The target was a TonB C-terminal domain-containing protein from Roseateles.

Target sequence: MNRCAIAALFAAAAVSLSAHAQTHRPFTPQTLRGELVVQQSPDVTLNGKAARMAPGARLRSDAHMLLPPGSVAGQKLTVHYTLDPNGLLMDVWVLNSAELANKTWPRTAQEAATWAFDPATQTWLKR

Starting design, an 83-residue minibinder: SEEFMRELYEKYKDVIKAFSEEQKELLQLLKDYYEEAVKKGNKGLVAYLEWFMGYHAENPGLDVAELKRDTLQNVDHYEKAAQ

Predicted starting complex, target first:
């Protein structure tokens, strides 16, 4: 029996218990939470109201993959998003499990302007 | 397909002529991956690259280095998914 085989067995057991956690992405304080449905790109609904993706807008999956917006047409997505100065969607992220577990996030610009944001912990303090 | 590439080039001919060297390099990278994906029959990657080449041509002001990173990440994903 090889002495090297024994050492390898210890390493495998320690890692498997924590493999399921998804990573919380670092969002900016201008980032809002909402519900998105892609209708026919660039047209969407945001929180049940007509909205539009900016030219070159990026939609990223819960694994941070850049997605064709048409590939998720009709799906109800919980997202983080930013807006350009004209109110068009600029960056959009479909939330992963870690981000969904972080339940306190502004849904309106007024909330984001009023609440305090800690970028290191990705947490908000309502004020 | 060869037909897709022909149609893409014809649709965006003037935009592509105005591409910077970095934009031309990205388009060539996308073409190379597309041709390989077609040869391998990786239908998911083929569809993704067809979308992405149009996205790149429609949006010449985007950060080329970021688009290149997105390309490499998504090619890796679609190749692993096909195994």
């Amino acid at each position: 029996m090889n002495r090297c085989a024994i050492a390898a067995l210890f390493a495998a057991a320690a890692v498997s218990l924590s493999a399921h956690a998804q990573t919380h992405r670092p969002f900016t304080p201008q980032t809002l939470r909402g519900e998105l449905v892609v209708q026919q790109s660039p047209d969407v609904t945001l929180n049940g109201k007509a909205a539009r993706m900016a030219p070159g807008a990026r939609l990223r999956s819960d694994a941070h993959m850049l997605l064709p917006p048409g590939s998720v047409a009709g799906q109800k997505l919980t997202v983080h998003y930013t807006l350009d100065p004209n109110g068009l969607l600029m960056d959009v992220w479909v939330l992963n499990s870690a981000e969904l577990a972080n339940k306190t996030w502004p849904r309106t610009a007024q909330e984001a302007a009023t609440w305090a944001f800690d970028p290191a912990t990705q947490t908000w303090l309502k004020r | 397909s060869e037909e897709f590439m022909r149609e893409l080039y014809e649709k965006y001919k003037d935009v592509i002529k105005a591409f910077s060297e970095e934009q031309k390099e990205l388009l060539q990278l996308l073409k190379d991956y597309y041709e390989e994906a077609v040869k391998k029959g990786n239908k998911g990657l083929v569809a993704y690259l067809e979308w992405f080449m149009g996205y790149h041509a429609e949006n010449p002001g985007l950060d080329v280095a970021e688009l290149k990173r997105d390309t490499l990440q998504n090619v890796d994903h679609y190749e692993k998914a096909a195994q």

The site ran from target Pro55 to Pro69 and was mostly loop. It offered exposed backbone at Gly56, two positively charged strand residues, Arg58 and Arg60, and a nonpolar stretch from Met65 to Pro69. The binder faced it with helices 3 and 4 and the loop between them. All structures and effects on binding described here were computed, not measured.

## Mutant 1: positions 70 and 78

Changing binder aspartate 70 to threonine and tyrosine 78 to isoleucine gave a mutant predicted to bind far less tightly than the start, which remained the working design. Asp70, in helix 4, had formed a salt bridge with target Arg60 and rested against target Leu66, while Tyr78 had no consistent contact. The mutant could not be placed reliably. The lost bridge was a plausible cause, but this pairing could not separate the two changes.

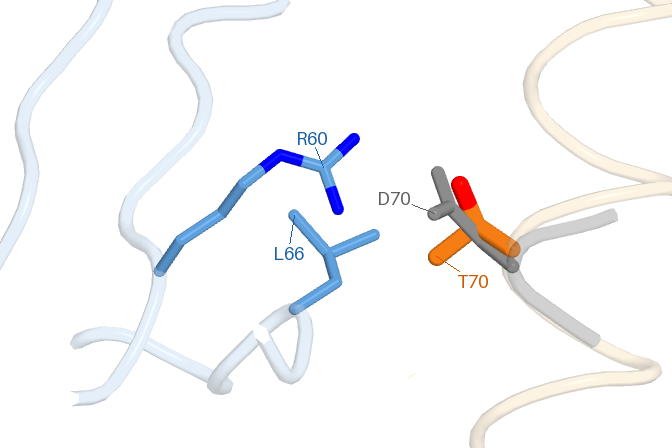
Aspartate 70 (gray) to threonine (orange), overlaid on the earlier pose, with target Arg60 and Leu66 (blue). Here and below, any dashes link polar atoms that lie close in one sampled model; the description keeps to bonds found in a majority of the models.

## Mutant 2: position 52

With phenylalanine 52 changed to leucine, the binder performed better in the predictions and became the working design. The ring, in helix 3, had pressed against target Leu66, which leucine only grazed. Elsewhere, binder Trp51 gained contact with target Leu67, and binder Asn74 with target Met65. The smaller side chain may have let its neighbours settle closer.

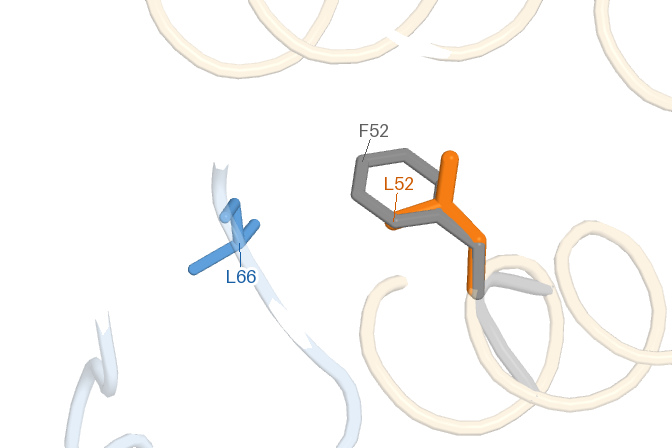
Phenylalanine 52 to leucine beside target Leu66, with the old binder overlaid on the new pose.

## Mutant 3: position 48

When tyrosine 48 was changed to glutamate, predicted binding weakened sharply. In the working design, this helix 3 residue lay against target Pro68 and hydrogen-bonded to the backbone of target Leu66. No dependable complex emerged with glutamate, whose charged tip was probably a poor partner for the nonpolar proline ring.

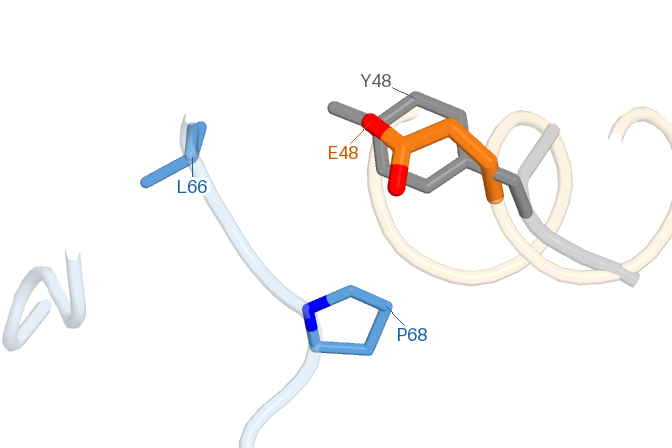
Tyrosine 48 to glutamate, overlaid on the earlier pose, with target Leu66 and Pro68.

## Mutant 4: position 51

The tryptophan 51 to phenylalanine mutant was expected to bind much less tightly than the working design. From helix 3, Trp51 had stretched across target Leu66, Leu67, Pro68 and Pro69, whereas the mutant's placement was uncertain. Phenylalanine kept the aromatic character, but its single ring was probably too small for this broad patch.

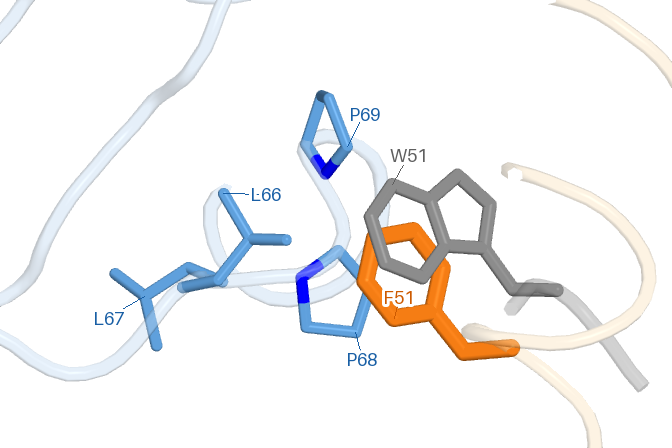
Tryptophan 51 to phenylalanine, with target Leu66 through Pro69.

## Mutant 5: position 67

Changing binder leucine 67 to isoleucine made the design perform far worse in the predictions. This helix 4 residue had only brushed target Leu66, so its contacts did not explain why the mutant lacked a clear pose. Isoleucine branches nearer the backbone and may have disturbed the helix or the binder's own packing.

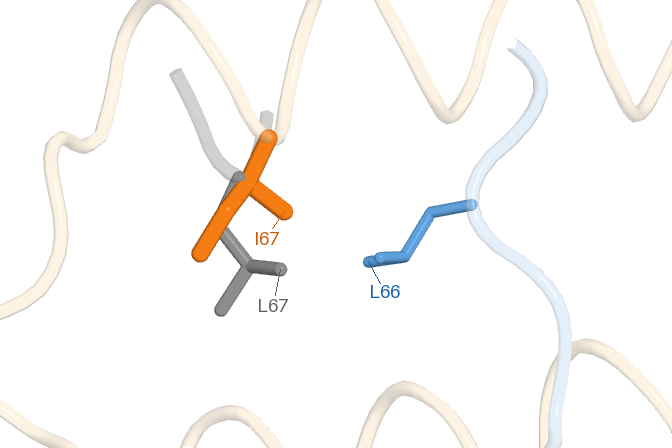
Binder leucine 67 to isoleucine, with target Leu66.

## Mutant 6: position 66

Once glutamate 66 was changed to tyrosine, modelled binding became much weaker. Glu66, in helix 4, had formed salt bridges with target Arg58 and Arg60, and the mutant had no trustworthy pose. The change removed a charge but also added a bulky ring, which may have fitted poorly beside the arginines.

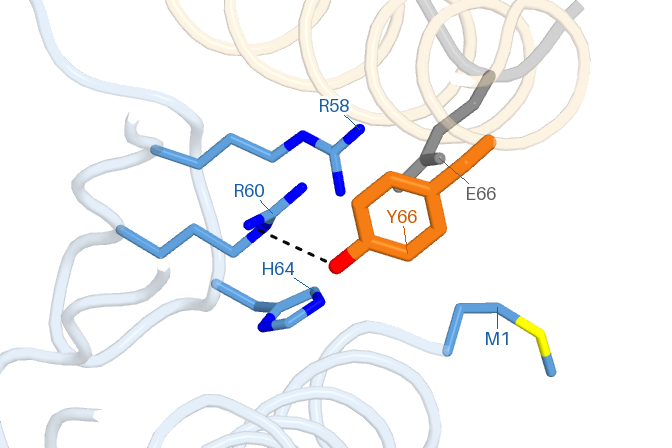
Glutamate 66 to tyrosine, with target Arg58, Arg60 and His64.

## Mutant 7: position 77

The histidine 77 to phenylalanine mutant was predicted to bind less tightly than the working design. Both rings reached from helix 4 to target Met65, so the contacts left the decline unexplained. A more hydrophobic side chain was not automatically a better partner for methionine.

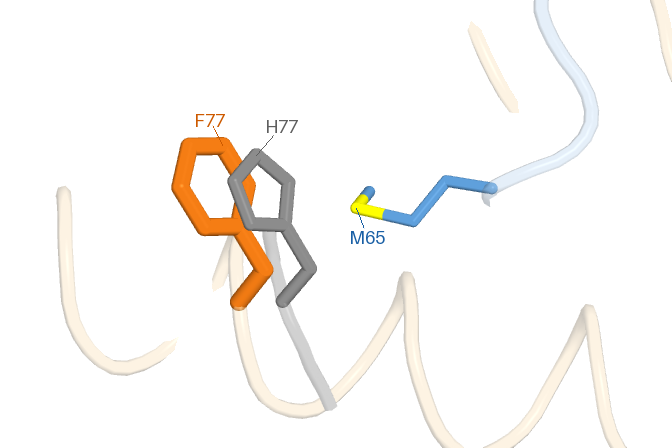
Histidine 77 to phenylalanine, with target Met65.

## Mutant 8: position 70

The aspartate 70 to methionine mutant was computed to perform far worse than the working design. Methionine could in principle have leaned on target Leu66, as aspartate had, but could not pair with the charge of target Arg60, and no reliable pose was found. With position 70 changed alone, the case for a short, acidic side chain there grew stronger.

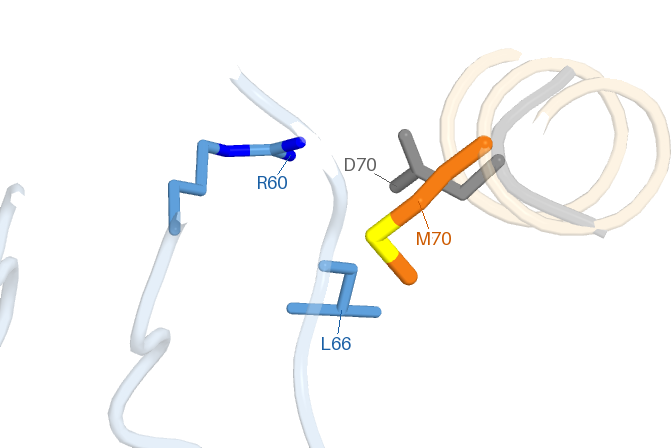
Aspartate 70 to methionine, overlaid on the earlier pose, with target Arg60 and Leu66.

## Mutant 9: position 73

When glutamine 73 was changed to alanine, predicted binding weakened. Gln73 had extended from helix 4 to lie against target Met65, while alanine made no lasting contact. Alanine generally suits a helix, but its methyl group was apparently too short to reach the target.

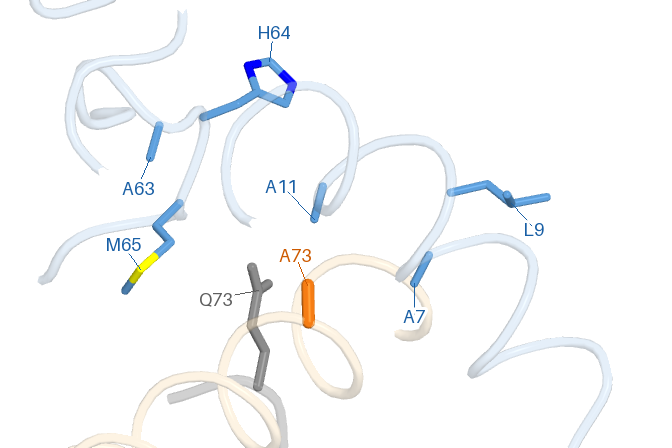
Glutamine 73 to alanine, with target residues including Ala63, His64 and Met65.

## Mutant 10: position 55

The tyrosine 55 to serine mutant was expected to bind far less tightly than the working design. Tyr55, in helix 3, had covered target Gly56 and hydrogen-bonded to its backbone, and the mutant could not be positioned with confidence. Because glycine has no side chain, a flat ring can approach it closely. Serine kept a hydroxyl but probably lacked both the reach and the surface.

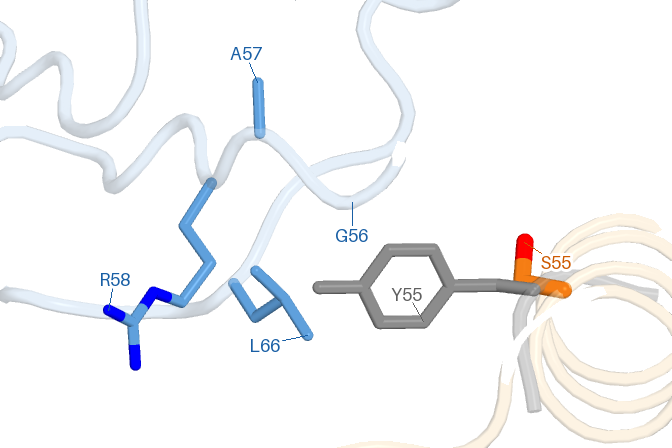
Tyrosine 55 to serine, overlaid on the earlier pose, with target Gly56, Ala57, Arg58 and Leu66.

## Mutant 11: position 17

With lysine 17 changed to glutamate, the binder performed better in the predictions, and Glu17 joined Leu52 in the working design. Neither side chain at this helix 1 position touched the target consistently, so direct contacts offered no explanation. The charge reversal might have acted through the binder's own fold or through long-range attraction to the target's arginines.

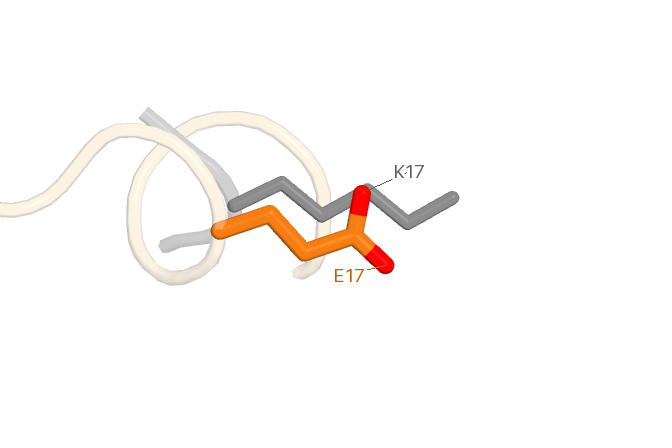
Lysine 17 to glutamate, with no target residue near enough to draw.

## Mutant 12: position 73

Changing glutamine 73 to methionine weakened modelled binding. In the current working design, Gln73 lightly touched target Ala63 and His64, whereas methionine settled against target Met65. Taken with the alanine mutant, this suggested that length alone was insufficient and that glutamine's polar amide suited this loop.

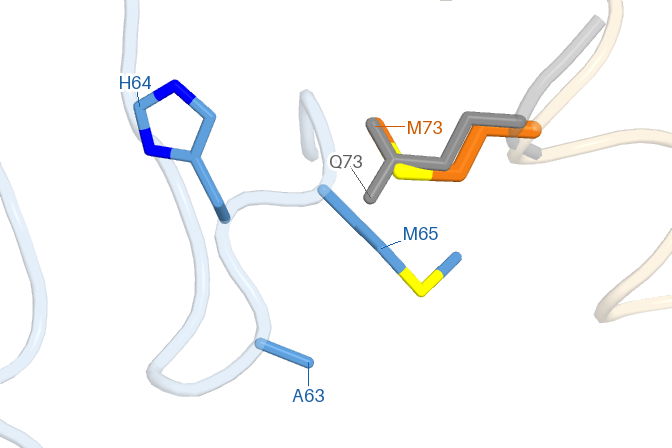
Glutamine 73 to methionine, with target Ala63, His64 and Met65.

## Mutant 13: position 59

The asparagine 59 to glutamate mutant was predicted to bind much less tightly than the working design. From the loop between helices 3 and 4, Asn59 had sat against target Gly56 and hydrogen-bonded to its backbone. The mutant had no well-defined pose. Glutamate is longer and its charged side chain cannot donate a hydrogen bond, either of which could have spoiled the fit.

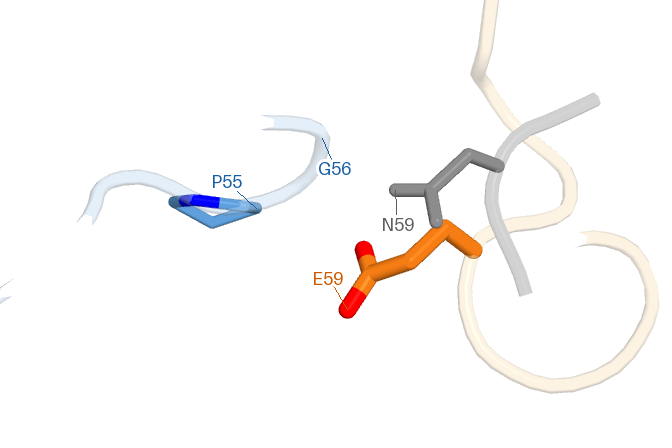
Asparagine 59 to glutamate, with target Pro55 and Gly56.

## Mutant 14: position 59

The asparagine 59 to threonine mutant performed far worse than the working design in the predictions. Threonine stayed against target Gly56 but lost the hydrogen bond to its backbone. Being small and polar was apparently not enough, which pointed to the particular reach and geometry of asparagine's amide.

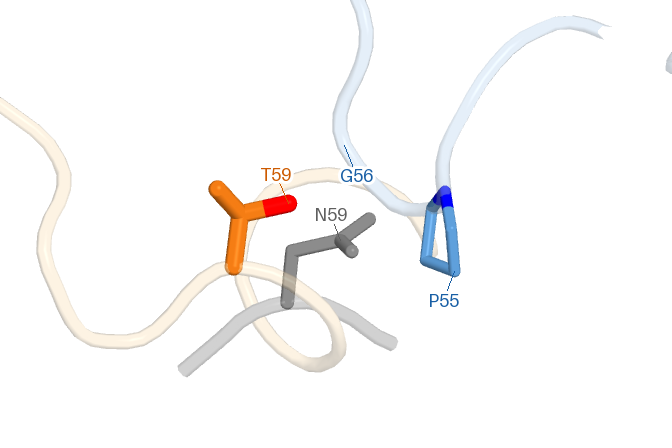
Asparagine 59 to threonine, with target Pro55 and Gly56.

## Mutant 15: position 74

When asparagine 74 was changed to arginine, computed binding fell steeply. Asn74, in helix 4, had made only glancing contact with target Met65 and Leu66, and the mutant gave no convincing complex. A long, positively charged side chain probably found neither room nor a suitable partner along this nonpolar stretch.

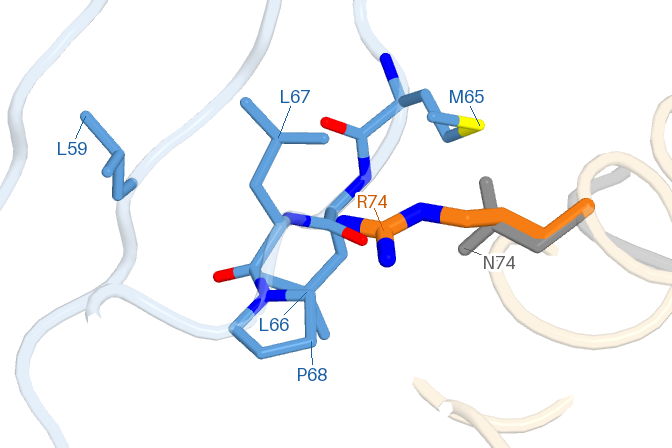
Asparagine 74 to arginine, overlaid on the earlier pose, with target Leu59 and Met65 through Pro68.

## Mutant 16: position 48

The tyrosine 48 to phenylalanine mutant was expected to bind far more tightly, and it became the working design. Removing the hydroxyl ended the hydrogen bond to the backbone of target Leu66, while the ring stayed against target Pro68. Burying a hydroxyl costs it its bonds to water, and this hydrogen bond may not have repaid that cost. As with the glutamate mutant, the result suggested a preference for a nonpolar side chain.

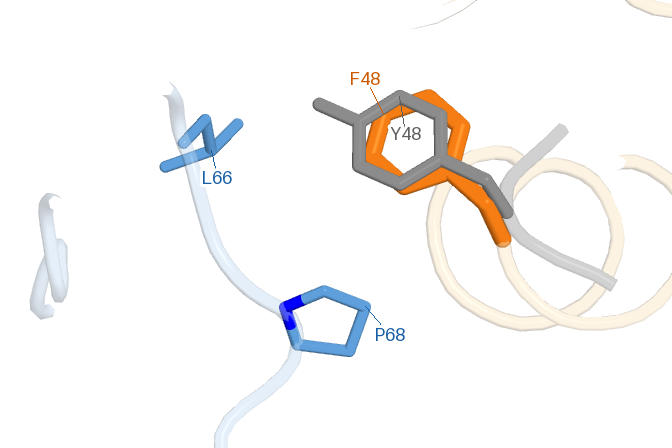
Tyrosine 48 to phenylalanine, with target Leu66 and Pro68.

## Mutant 17: positions 48 and 66

With phenylalanine 48 changed to isoleucine and glutamate 66 to glutamine, the binder performed better in the predictions, and both changes entered the working design. Ile48 kept the contact with target Pro68. Gln66 gave up the salt bridges to target Arg58 and Arg60 and only skimmed the latter. Neither change could be credited alone, but in this combination both the ring at 48 and the charge at 66 were dispensable. That made bulk the likelier problem with the earlier tyrosine at 66.

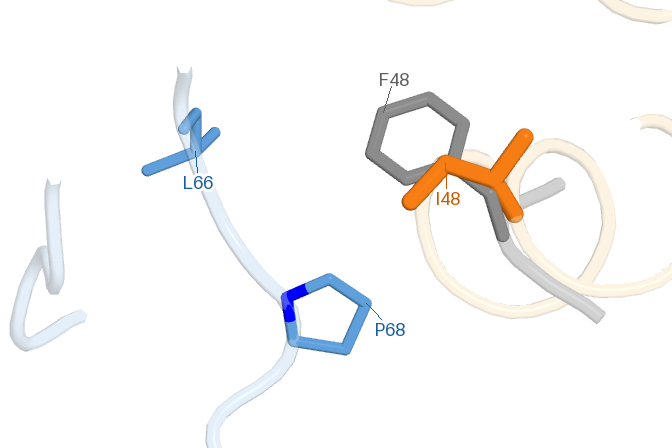
Phenylalanine 48 to isoleucine, with target Leu66 and Pro68.

## Mutant 18: position 55

When tyrosine 55 was changed to serine in the updated working design, predicted binding weakened greatly, and the change was not kept. Tyr55 had still been lying against target Gly56 and hydrogen-bonding to its backbone, and serine again left the pose uncertain. The intervening changes had apparently not eased the dependence on this tyrosine.

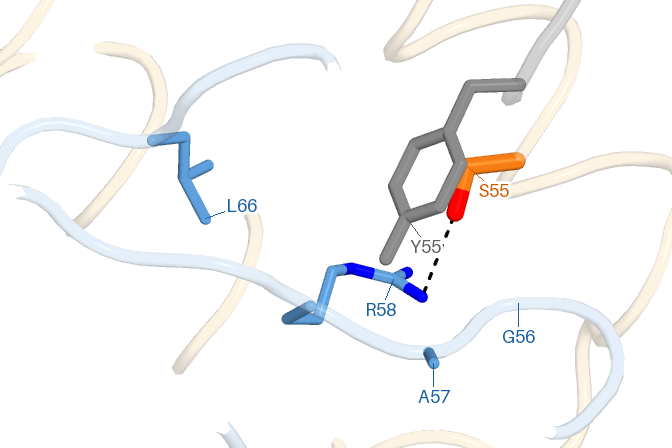
Tyrosine 55 to serine, with target Gly56, Ala57, Arg58 and Leu66.

## The final design

The best design was mutant 17, predicted to bind far better than the start. It differed from the start by lysine 17 to glutamate, tyrosine 48 to isoleucine, phenylalanine 52 to leucine and glutamate 66 to glutamine, and its interface was modelled with confidence.

Final sequence: SEEFMRELYEKYKDVIEAFSEEQKELLQLLKDYYEEAVKKGNKGLVAILEWLMGYHAENPGLDVAQLKRDTLQNVDHYEKAAQ

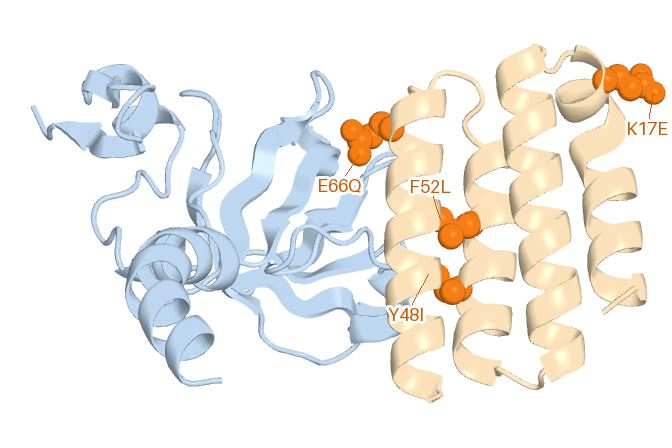
The final complex, with the target pale blue, the binder pale orange and the side chains that differ from the start as orange spheres.

The predictions favored a binder that covered the target's nonpolar stretch, with a broad tryptophan at 51 across target Leu66 to Pro69 and a nonpolar residue at 48 against target Pro68. Leucine was preferred to phenylalanine at 52. Around this patch they favored precisely placed polar groups: binder Tyr55 and Asn59 on the backbone of target Gly56, and binder Asp70 paired with target Arg60. Binder Gln73, Asn74 and His77 gathered around target Met65, with the two amides hydrogen-bonding to the backbone of target Ala63 and Leu66, respectively. Away from the interface, glutamate was preferred to lysine at 17.

The binder changes to avoid, by these predictions, were smaller side chains at 51 and 55, glutamate at 48, bulky residues at 66 and 74, and loss of the amides at 59 and 73 or the acid at 70. Even the similar-looking isoleucine at 67 and phenylalanine at 77 were disfavored.